# Exploring nanobody substitutions against a DUF4160 protein

The target is a bacterial DUF4160 domain-containing protein.

Target sequence: MPNLFSVSGYLIYFWSNENNEPIHVHVSKGRPTKHATKFWLTSDHGCILATNGSKISNHDINKLSDVISAQYEYICEKWKLYFDTEKIKFYL

Starting nanobody, numbered sequentially along the chain: QVQLQESGGGLVQPGGSLRLSCAASGFTVSDHVMYWVRQAPEKGLEWVSTITPGDGYTYYKDSVKGRFTVSRDNAKNTLYLQMNSLKPEDAAQYYCAKSRPFEYDGGGPERQELYRGQGTQVTVSS

Modelled complex:
């Protein structure tokens, strides 16, 4: 539902029913799925690869993690706006 | 081989300034998200600032915003942190850092480690 951006044919997004979860993004090539690759954002401006459900190659996983880290503040602002909150819960 | 070497730390009075340098090798600084982090005695690592690849957007921890400036010199492959209006709470070992690539294996959550150097000490006292 809320697409954040695309990079190298991958969609980066989050689901609308995740307002009580720590901030994260999903990554898929093609249609978004519930089992897509997932990254947690960390409180220290980084990210954690949670699962690789979209079976993205190691090369592209590292390219994606770099892009997600570069877009960290944008992702946080979109999360706060979408879930109407000023407080972000982080996995770490 | 990724290597980072911090320098430029020292002793300053409150209100003083320092410029830290981070010489990088084994990668191109402007192609990666780069960080400054710091560690005071008996405390964990604390994020200080981020600079993004390419055009280099910069972000800062609230307590240093307006006083610290991160930058880079691509010709020298070097990252800088200009620290102005230094306060006693800024005293710490400072590190520049870059995320280490994941070794993806399909298991549980995997935290990226950080490449960082030995750090450089900043001491603020009168």
């Amino acid at each position: 539902m809320p697409n954040l951006f695309s990079v190298s044919g991958y969609l980066i997004y989050f689901w609308s029913n995740e307002n009580n979860e720590p901030i994260h993004v999903h990554v898929s090539k093609g249609r978004p799925t519930k089992h897509a690759t997932k990254f947690w954002l960390t409180s220290d401006h980084g990210c954690i690869l949670a699962t690789n459900g979209s079976k993205i190659s190691n090369h592209d996983i590292n390219k994606l993690s770099d892009v997600i880290s570069a877009q960290y503040e944008y992702i946080c602002e979109k999360w706060k706006l979408y879930f109407d909150t000023e407080k972000i819960k982080f996995y770490l | 081989q990724v290597q980072l070497q911090e320098s430029g730390g020292g002793l300053v009075q409150p209100g003083g300034s320092l410029r830290l340098s981070c010489a990088a090798s084994g990668f191109t600084v402007s192609d990666h998200v780069m960080y400054w982090v710091r560690q005071a005695p008996e405390k964990g690592l604390e994020w200080v600032s981020t600079i993004t690849p390419g055009d280099g957007y910069t972000y800062y921890k609230d307590s240093v915003k307006g006083r610290f400036t991160v930058s880079r010199d691509n010709a020298k492959n070097t990252l800088y942190l200009q620290m102005n209006s230094l306060k006693p709470e800024d005293a710490a070992q400072y590190y520049c850092a870059k995320s280490r690539p994941f070794e993806y294996d399909g298991g549980g959550p995997e935290r990226q480690e950080l490449y960082r150097g030995q750090g450089t000490q900043v001491t603020v006292s009168s």

All structures and binding outcomes here are computed predictions, not measurements.

## F102->Y

What happens when F102->Y adds a hydroxyl to a ring in the binder's CDR3?

Computed binding goes down, so the starting design remains the reference, the best design so far. F102 nestles among target F39, I48, L49, I61, N62 and S65, and its backbone hydrogen-bonds to N62. The candidate has no reliable predicted placement, perhaps because a hydroxyl is hard to accommodate in this largely nonpolar patch as the loop now sits.

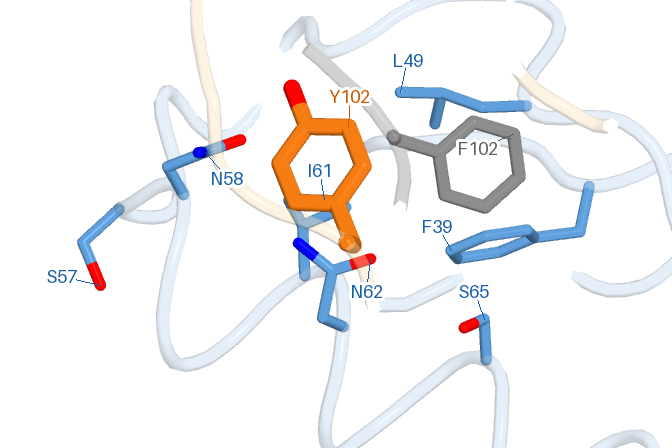
F102->Y overlaid on the reference pose, with the old side chain gray, the new one orange and target residues, including F39, L49, I61 and N62, blue. Here and below, any dashes link polar atoms that lie close in one sampled model; the text goes by what most predictions agree on, which may be fewer bonds.

## Q112->R

How does the binder respond to a positive charge in CDR3, through Q112->R?

The result is a predicted gain, and this candidate becomes the reference. Q112 hydrogen-bonds to target S65. Arginine instead rests against S65, hydrogen-bonds to target N62 and forms a salt bridge with target D66. Pairing with this acidic helix residue plausibly outweighs the packing that binder F102 loses against target F39 and S65.

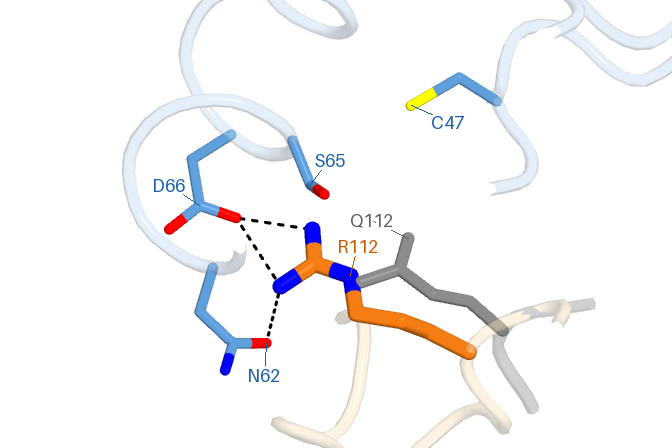
Q112->R beside target C47, N62, S65 and D66.

## P53->G

What does P53->G, a swap from rigid to flexible, do in the binder's CDR2?

Computed binding falls sharply, and proline stays. P53 lies against target A70, while the glycine candidate cannot be placed with confidence. Removing the ring probably sacrifices nonpolar contact and loosens the loop.

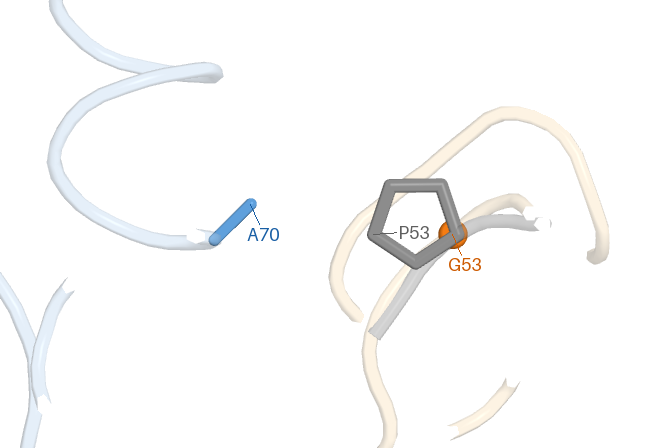
P53->G overlaid on the reference pose near target A70.

## T50->D

How does an acidic side chain fare in the binder's CDR2, with T50->D?

It brings a large predicted loss and is dropped. T50 both hydrogen-bonds to and presses against target H45, and no dependable complex emerges with aspartate. Although aspartate can pair with histidine, it lacks threonine's methyl and hydroxyl, and its charge may be costly to bury.

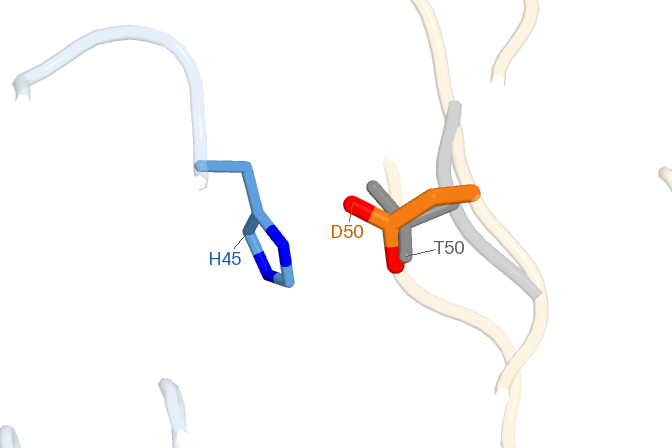
T50->D overlaid on the reference pose beside target H45.

## Y35->P

What follows from Y35->P in the binder's CDR1?

Computed binding drops steeply, leaving the reference unchanged. Y35 hydrogen-bonds to the backbone of target H45. Proline cannot supply that bond and may distort the binder's own backbone, either of which could explain why the candidate finds no convincing fit.

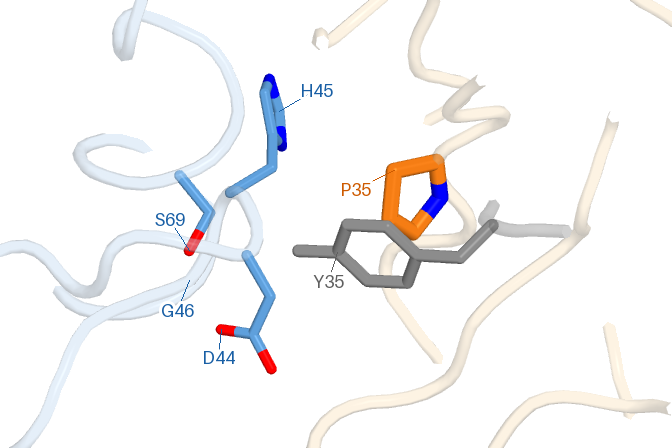
Y35->P with target D44, H45, G46 and S69.

## E110->Q

Which way does E110->Q, removing a charge from the binder's CDR3, move the prediction?

Computed binding goes up, and Q110 is carried forward. Both residues make the same backbone-to-backbone hydrogen bond with target L49, so the contacts do not explain the gain. A neutral amide may be easier to hold near a site that includes the target's acidic D44 and D66.

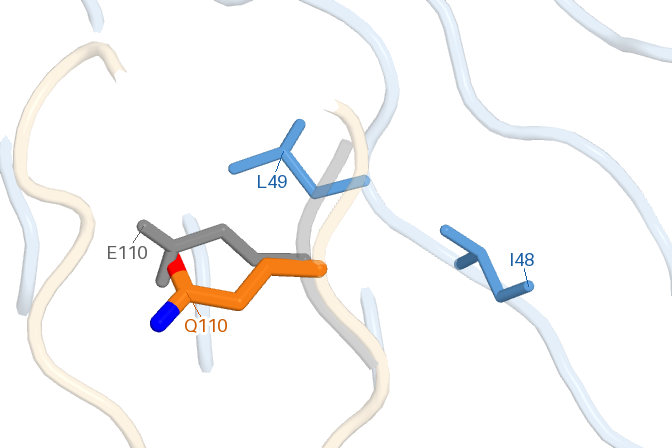
E110->Q next to target I48 and L49.

## F102->Y/D105->Y

What comes of placing two tyrosines in the binder's CDR3, F102->Y/D105->Y?

The pair yields a predicted gain and joins the reference. Y102 keeps phenylalanine's packing against target L49 and I61 and its backbone hydrogen bond to target N62. It also leans on N62 and hydrogen-bonds to the backbone of L49, giving its hydroxyl a partner. Binder position 105 has no lasting target contact before or after, while binder Y104 loses its packing against target L49 and N52 and its backbone hydrogen bond to target N58.

F102->Y alone is a predicted loss in the starting design. The difference could come from D105->Y or from the substitutions adopted in between, so neither tyrosine can take sole credit.

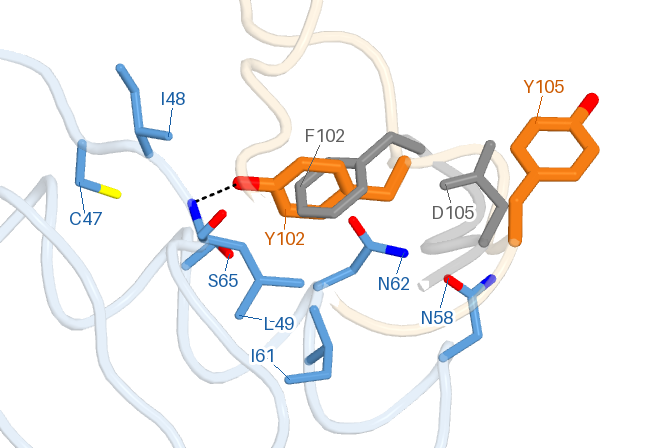
F102->Y/D105->Y with target residues including L49, N58, I61 and N62.

## Y104->S/P109->I

How does the binder's CDR3 take Y104->S/P109->I?

Computed binding goes far down, and neither substitution is kept. Y104 only grazes target N58, and P109 brushes target I48, L49, A50 and Y91, yet the candidate's position on the target becomes uncertain. Such light contacts explain little. Either original residue might help shape the loop.

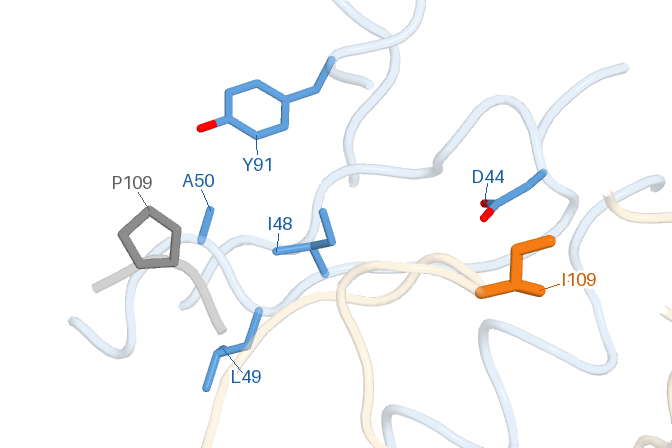
P109->I overlaid on the reference pose near target I48, L49, A50 and Y91.

## Y35->S/R112->K

What if Y35->S/R112->K shrinks a binder CDR1 residue and exchanges one positive CDR3 residue for another?

A large predicted loss follows, and the reference stands. Y35 now only skims target H45, G46 and S69, while R112 lies against target S65 and pairs with target D66. The candidate has no trustworthy placement. Lysine lacks arginine's broad hydrogen-bonding tip and serine lacks tyrosine's bulk, but their effects cannot be separated here.

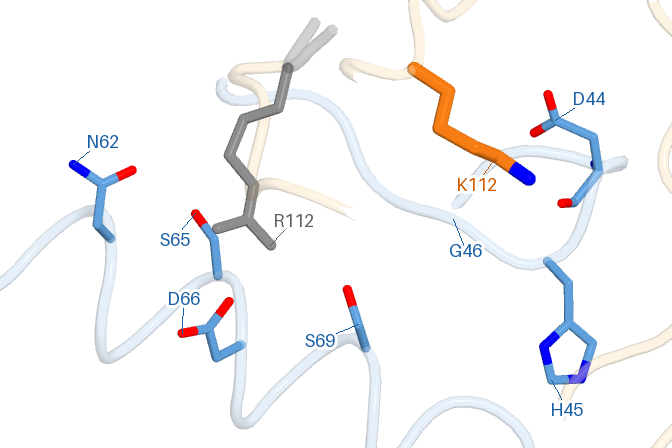
R112->K overlaid on the reference pose, with target residues including N62, S65 and D66.

## R112->S

What does a small polar residue do at that CDR3 position, with R112->S alone?

Computed binding declines heavily, so arginine stays. Serine is uncharged and too short to reproduce the salt bridge with target D66, and probably the packing against target S65. No clear binding arrangement emerges, which supports the inference that reach and charge matter here.

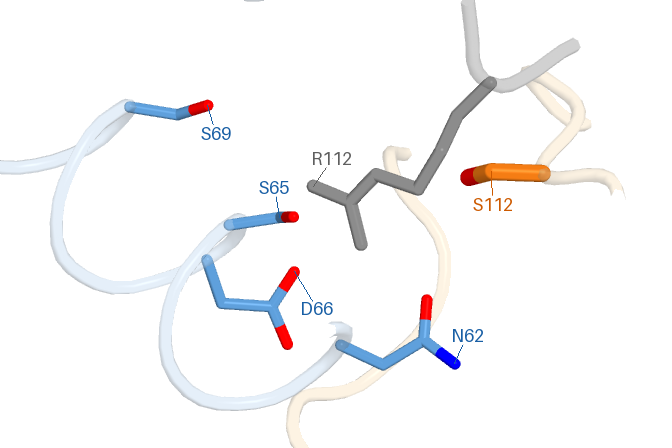
R112->S overlaid on the reference pose beside target N62, S65, D66 and S69.

## Y35->F

What is the effect of Y35->F, which removes a hydroxyl from the binder's CDR1?

The predicted loss is large, and tyrosine is retained. Y35 lightly touches target H45, G46 and S69, whereas phenylalanine keeps only a faint contact with H45. That hardly accounts for so large a loss. The hydroxyl, which in earlier designs bonds to the target backbone, may still provide a transient bond or support the binder's own structure.

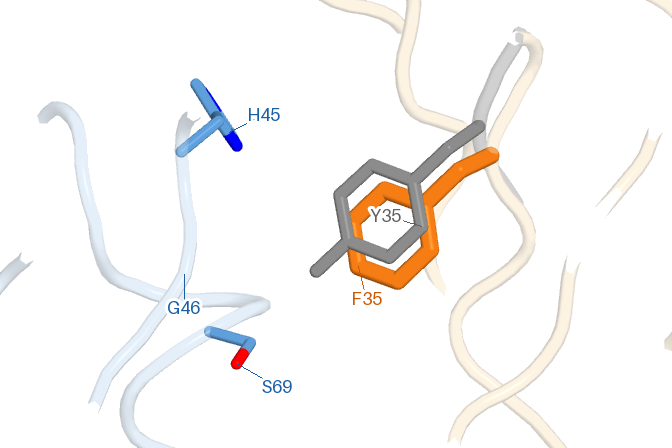
Y35->F beside target H45, G46 and S69.

## Q110->I

How does a branched, nonpolar side chain fare in the binder's CDR3, through Q110->I?

Computed binding plunges, and the candidate is set aside. Q110 hydrogen-bonds to target L49 backbone to backbone, while the isoleucine candidate has no well-defined pose. Isoleucine has the same backbone groups, so the cause may be indirect, such as a change in loop shape.

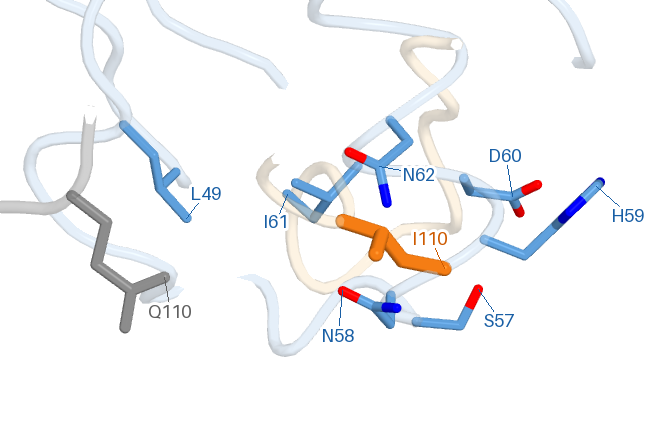
Q110->I overlaid on the reference pose, with target residues including L49, N58, I61 and N62.

## V33->T/Q110->S

What happens when V33->T/Q110->S introduces hydroxyls into the binder's CDR1 and CDR3?

Together they cause a large predicted loss and are discarded. V33 sits against target S69 and A70, and Q110 bonds to the backbone of target L49, but the candidate cannot be reliably positioned. Threonine may be too polar beside A70, or serine may support the loop less well than glutamine.

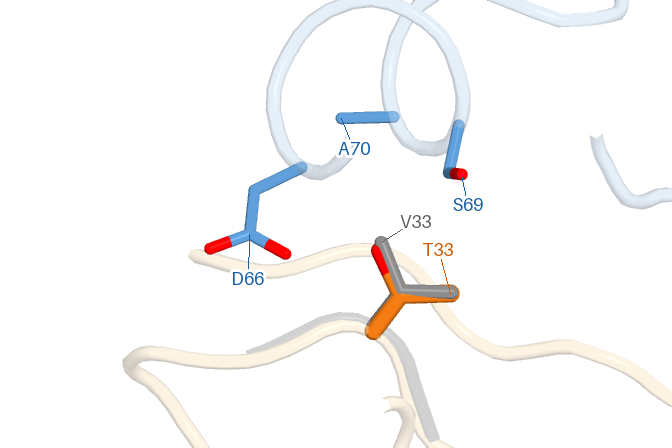
V33->T overlaid on the reference pose near target D66, S69 and A70.

## Q110->M/R112->K

Where does Q110->M/R112->K, exchanging two long side chains in the binder's CDR3, lead?

Computed binding goes down sharply, and the reference holds. With no credible pose, neither the backbone bond to target L49 nor the contacts with target S65 and D66 can be confirmed. Both candidates carrying K112 fare badly, hinting that positive charge is insufficient, though each includes another substitution that could be responsible.

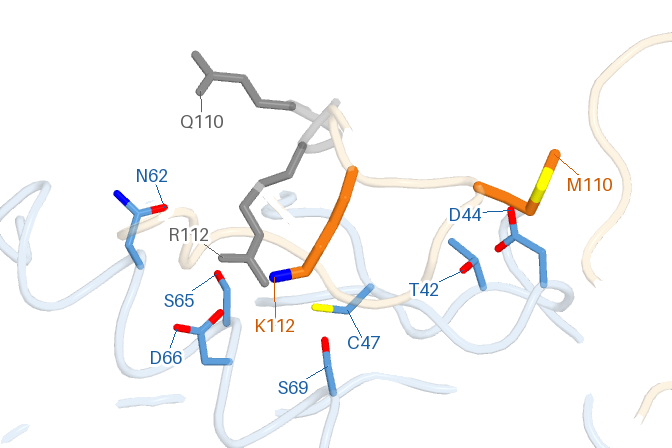
Q110->M/R112->K overlaid on the reference pose, with target residues including D44, N62, S65 and D66.

## Q110->G

What if Q110->G removes this binder CDR3 side chain altogether?

The outcome is a large predicted loss, so glutamine remains. Glycine could in principle keep the backbone bond to target L49, but the candidate's placement is unresolved. Of the residues tried at this position, only glutamate and glutamine give well-defined complexes, suggesting that a long polar side chain helps the loop present its backbone.

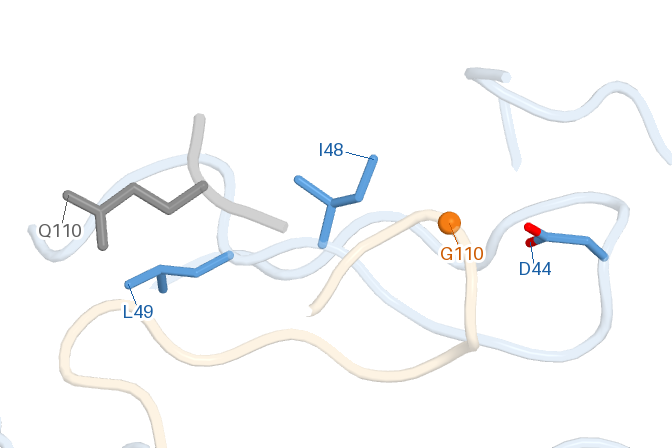
Q110->G overlaid on the reference pose near target D44, I48 and L49.

## S99->L/E103->S

How does S99->L/E103->S, adding bulk and removing a charge in the binder's CDR3, play out?

Computed binding rises, making this candidate the reference. S99 has no consistent target contact, whereas leucine just reaches target D66 and S69. E103 grazes target N58, a touch that serine gives up. Meanwhile, binder R112 gains a hydrogen bond to target S65. Leucine may help seat that arginine, or losing a negative charge may suit the site, but neither substitution is tested alone.

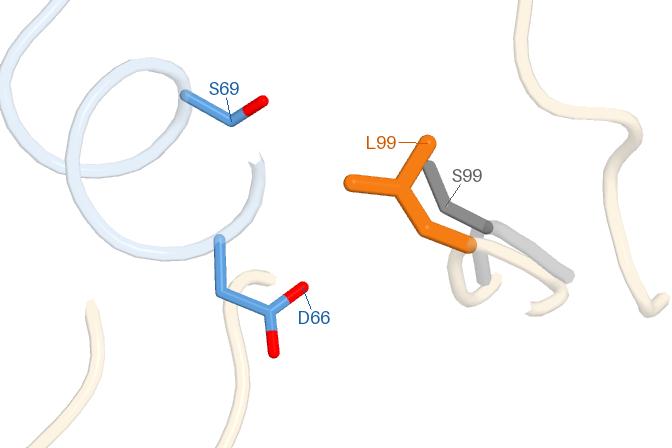
S99->L beside target D66 and S69.

## Y35->N/R112->F

What results when Y35->N/R112->F puts a small amide in the binder's CDR1 and an aromatic ring in its CDR3?

The candidate shows a large predicted loss, so the reference keeps Y35 and R112. Y35 makes only glancing contact with target H45 and S69, while R112 rests against and hydrogen-bonds to target S65 and forms a salt bridge with target D66. No reliable complex emerges with the new pair. Phenylalanine's side chain can make neither of arginine's polar bonds, and asparagine may be too short to stand in for tyrosine, so either substitution or both could be responsible.

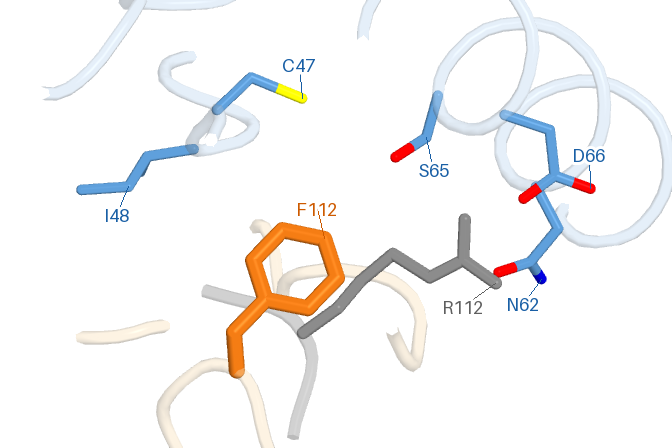
R112->F overlaid on the reference pose near target C47, I48, N62, S65 and D66.

## S99->L/F102->Y/E103->S/D105->Y/E110->Q/Q112->R

The best design overall carries these six substitutions. It shows a large predicted gain over the start, with a confidently modelled interface.

Final sequence: QVQLQESGGGLVQPGGSLRLSCAASGFTVSDHVMYWVRQAPEKGLEWVSTITPGDGYTYYKDSVKGRFTVSRDNAKNTLYLQMNSLKPEDAAQYYCAKLRPYSYYGGGPQRRELYRGQGTQVTVSS

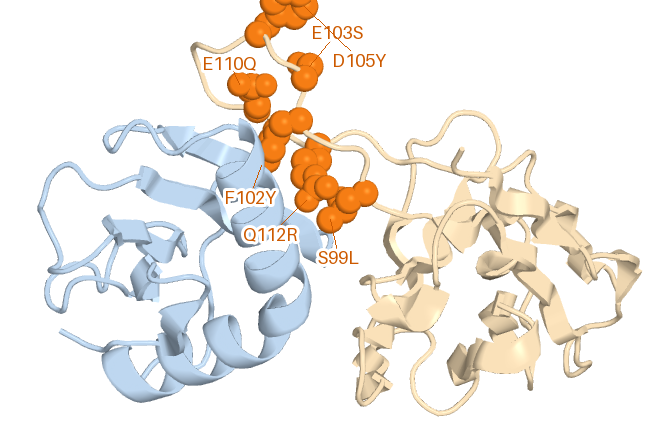
The final complex, with the target pale blue, the binder pale orange and side chains that differ from the start as orange spheres.

## What this target wants from a binder

In the binder's CDR3, the predictions favor arginine at 112, reaching target S65 and D66, and retain R111, which pairs with target D44 and lies against T42 and I48. They favor an aromatic ring at binder position 102 against target L49 and I61, with tyrosine succeeding in the company of binder Y105, Q110 and R112. Glutamine is preferred at binder position 110, although it is the backbone that bonds to target L49. Binder L99 and S103 are favored as a pair.

Elsewhere, the modelled interface rests on compact binder residues V33, T52 and P53 around target A70. Target H45 is held by the small, neutral hydrogen-bonding side chain of binder T50 and the aromatic rings of binder W47 and Y59. Binder position 35 favors tyrosine, hydroxyl included, despite its light contact.

The predictions argue against giving the binder aspartate at 50, glycine at 53, proline or phenylalanine at 35, isoleucine or glycine at 110, serine at 112, or pairs such as Y104->S/P109->I and Y35->N/R112->F. They also favor caution with side chains that seem idle, since replacing one that scarcely meets the target can still bring a large predicted loss.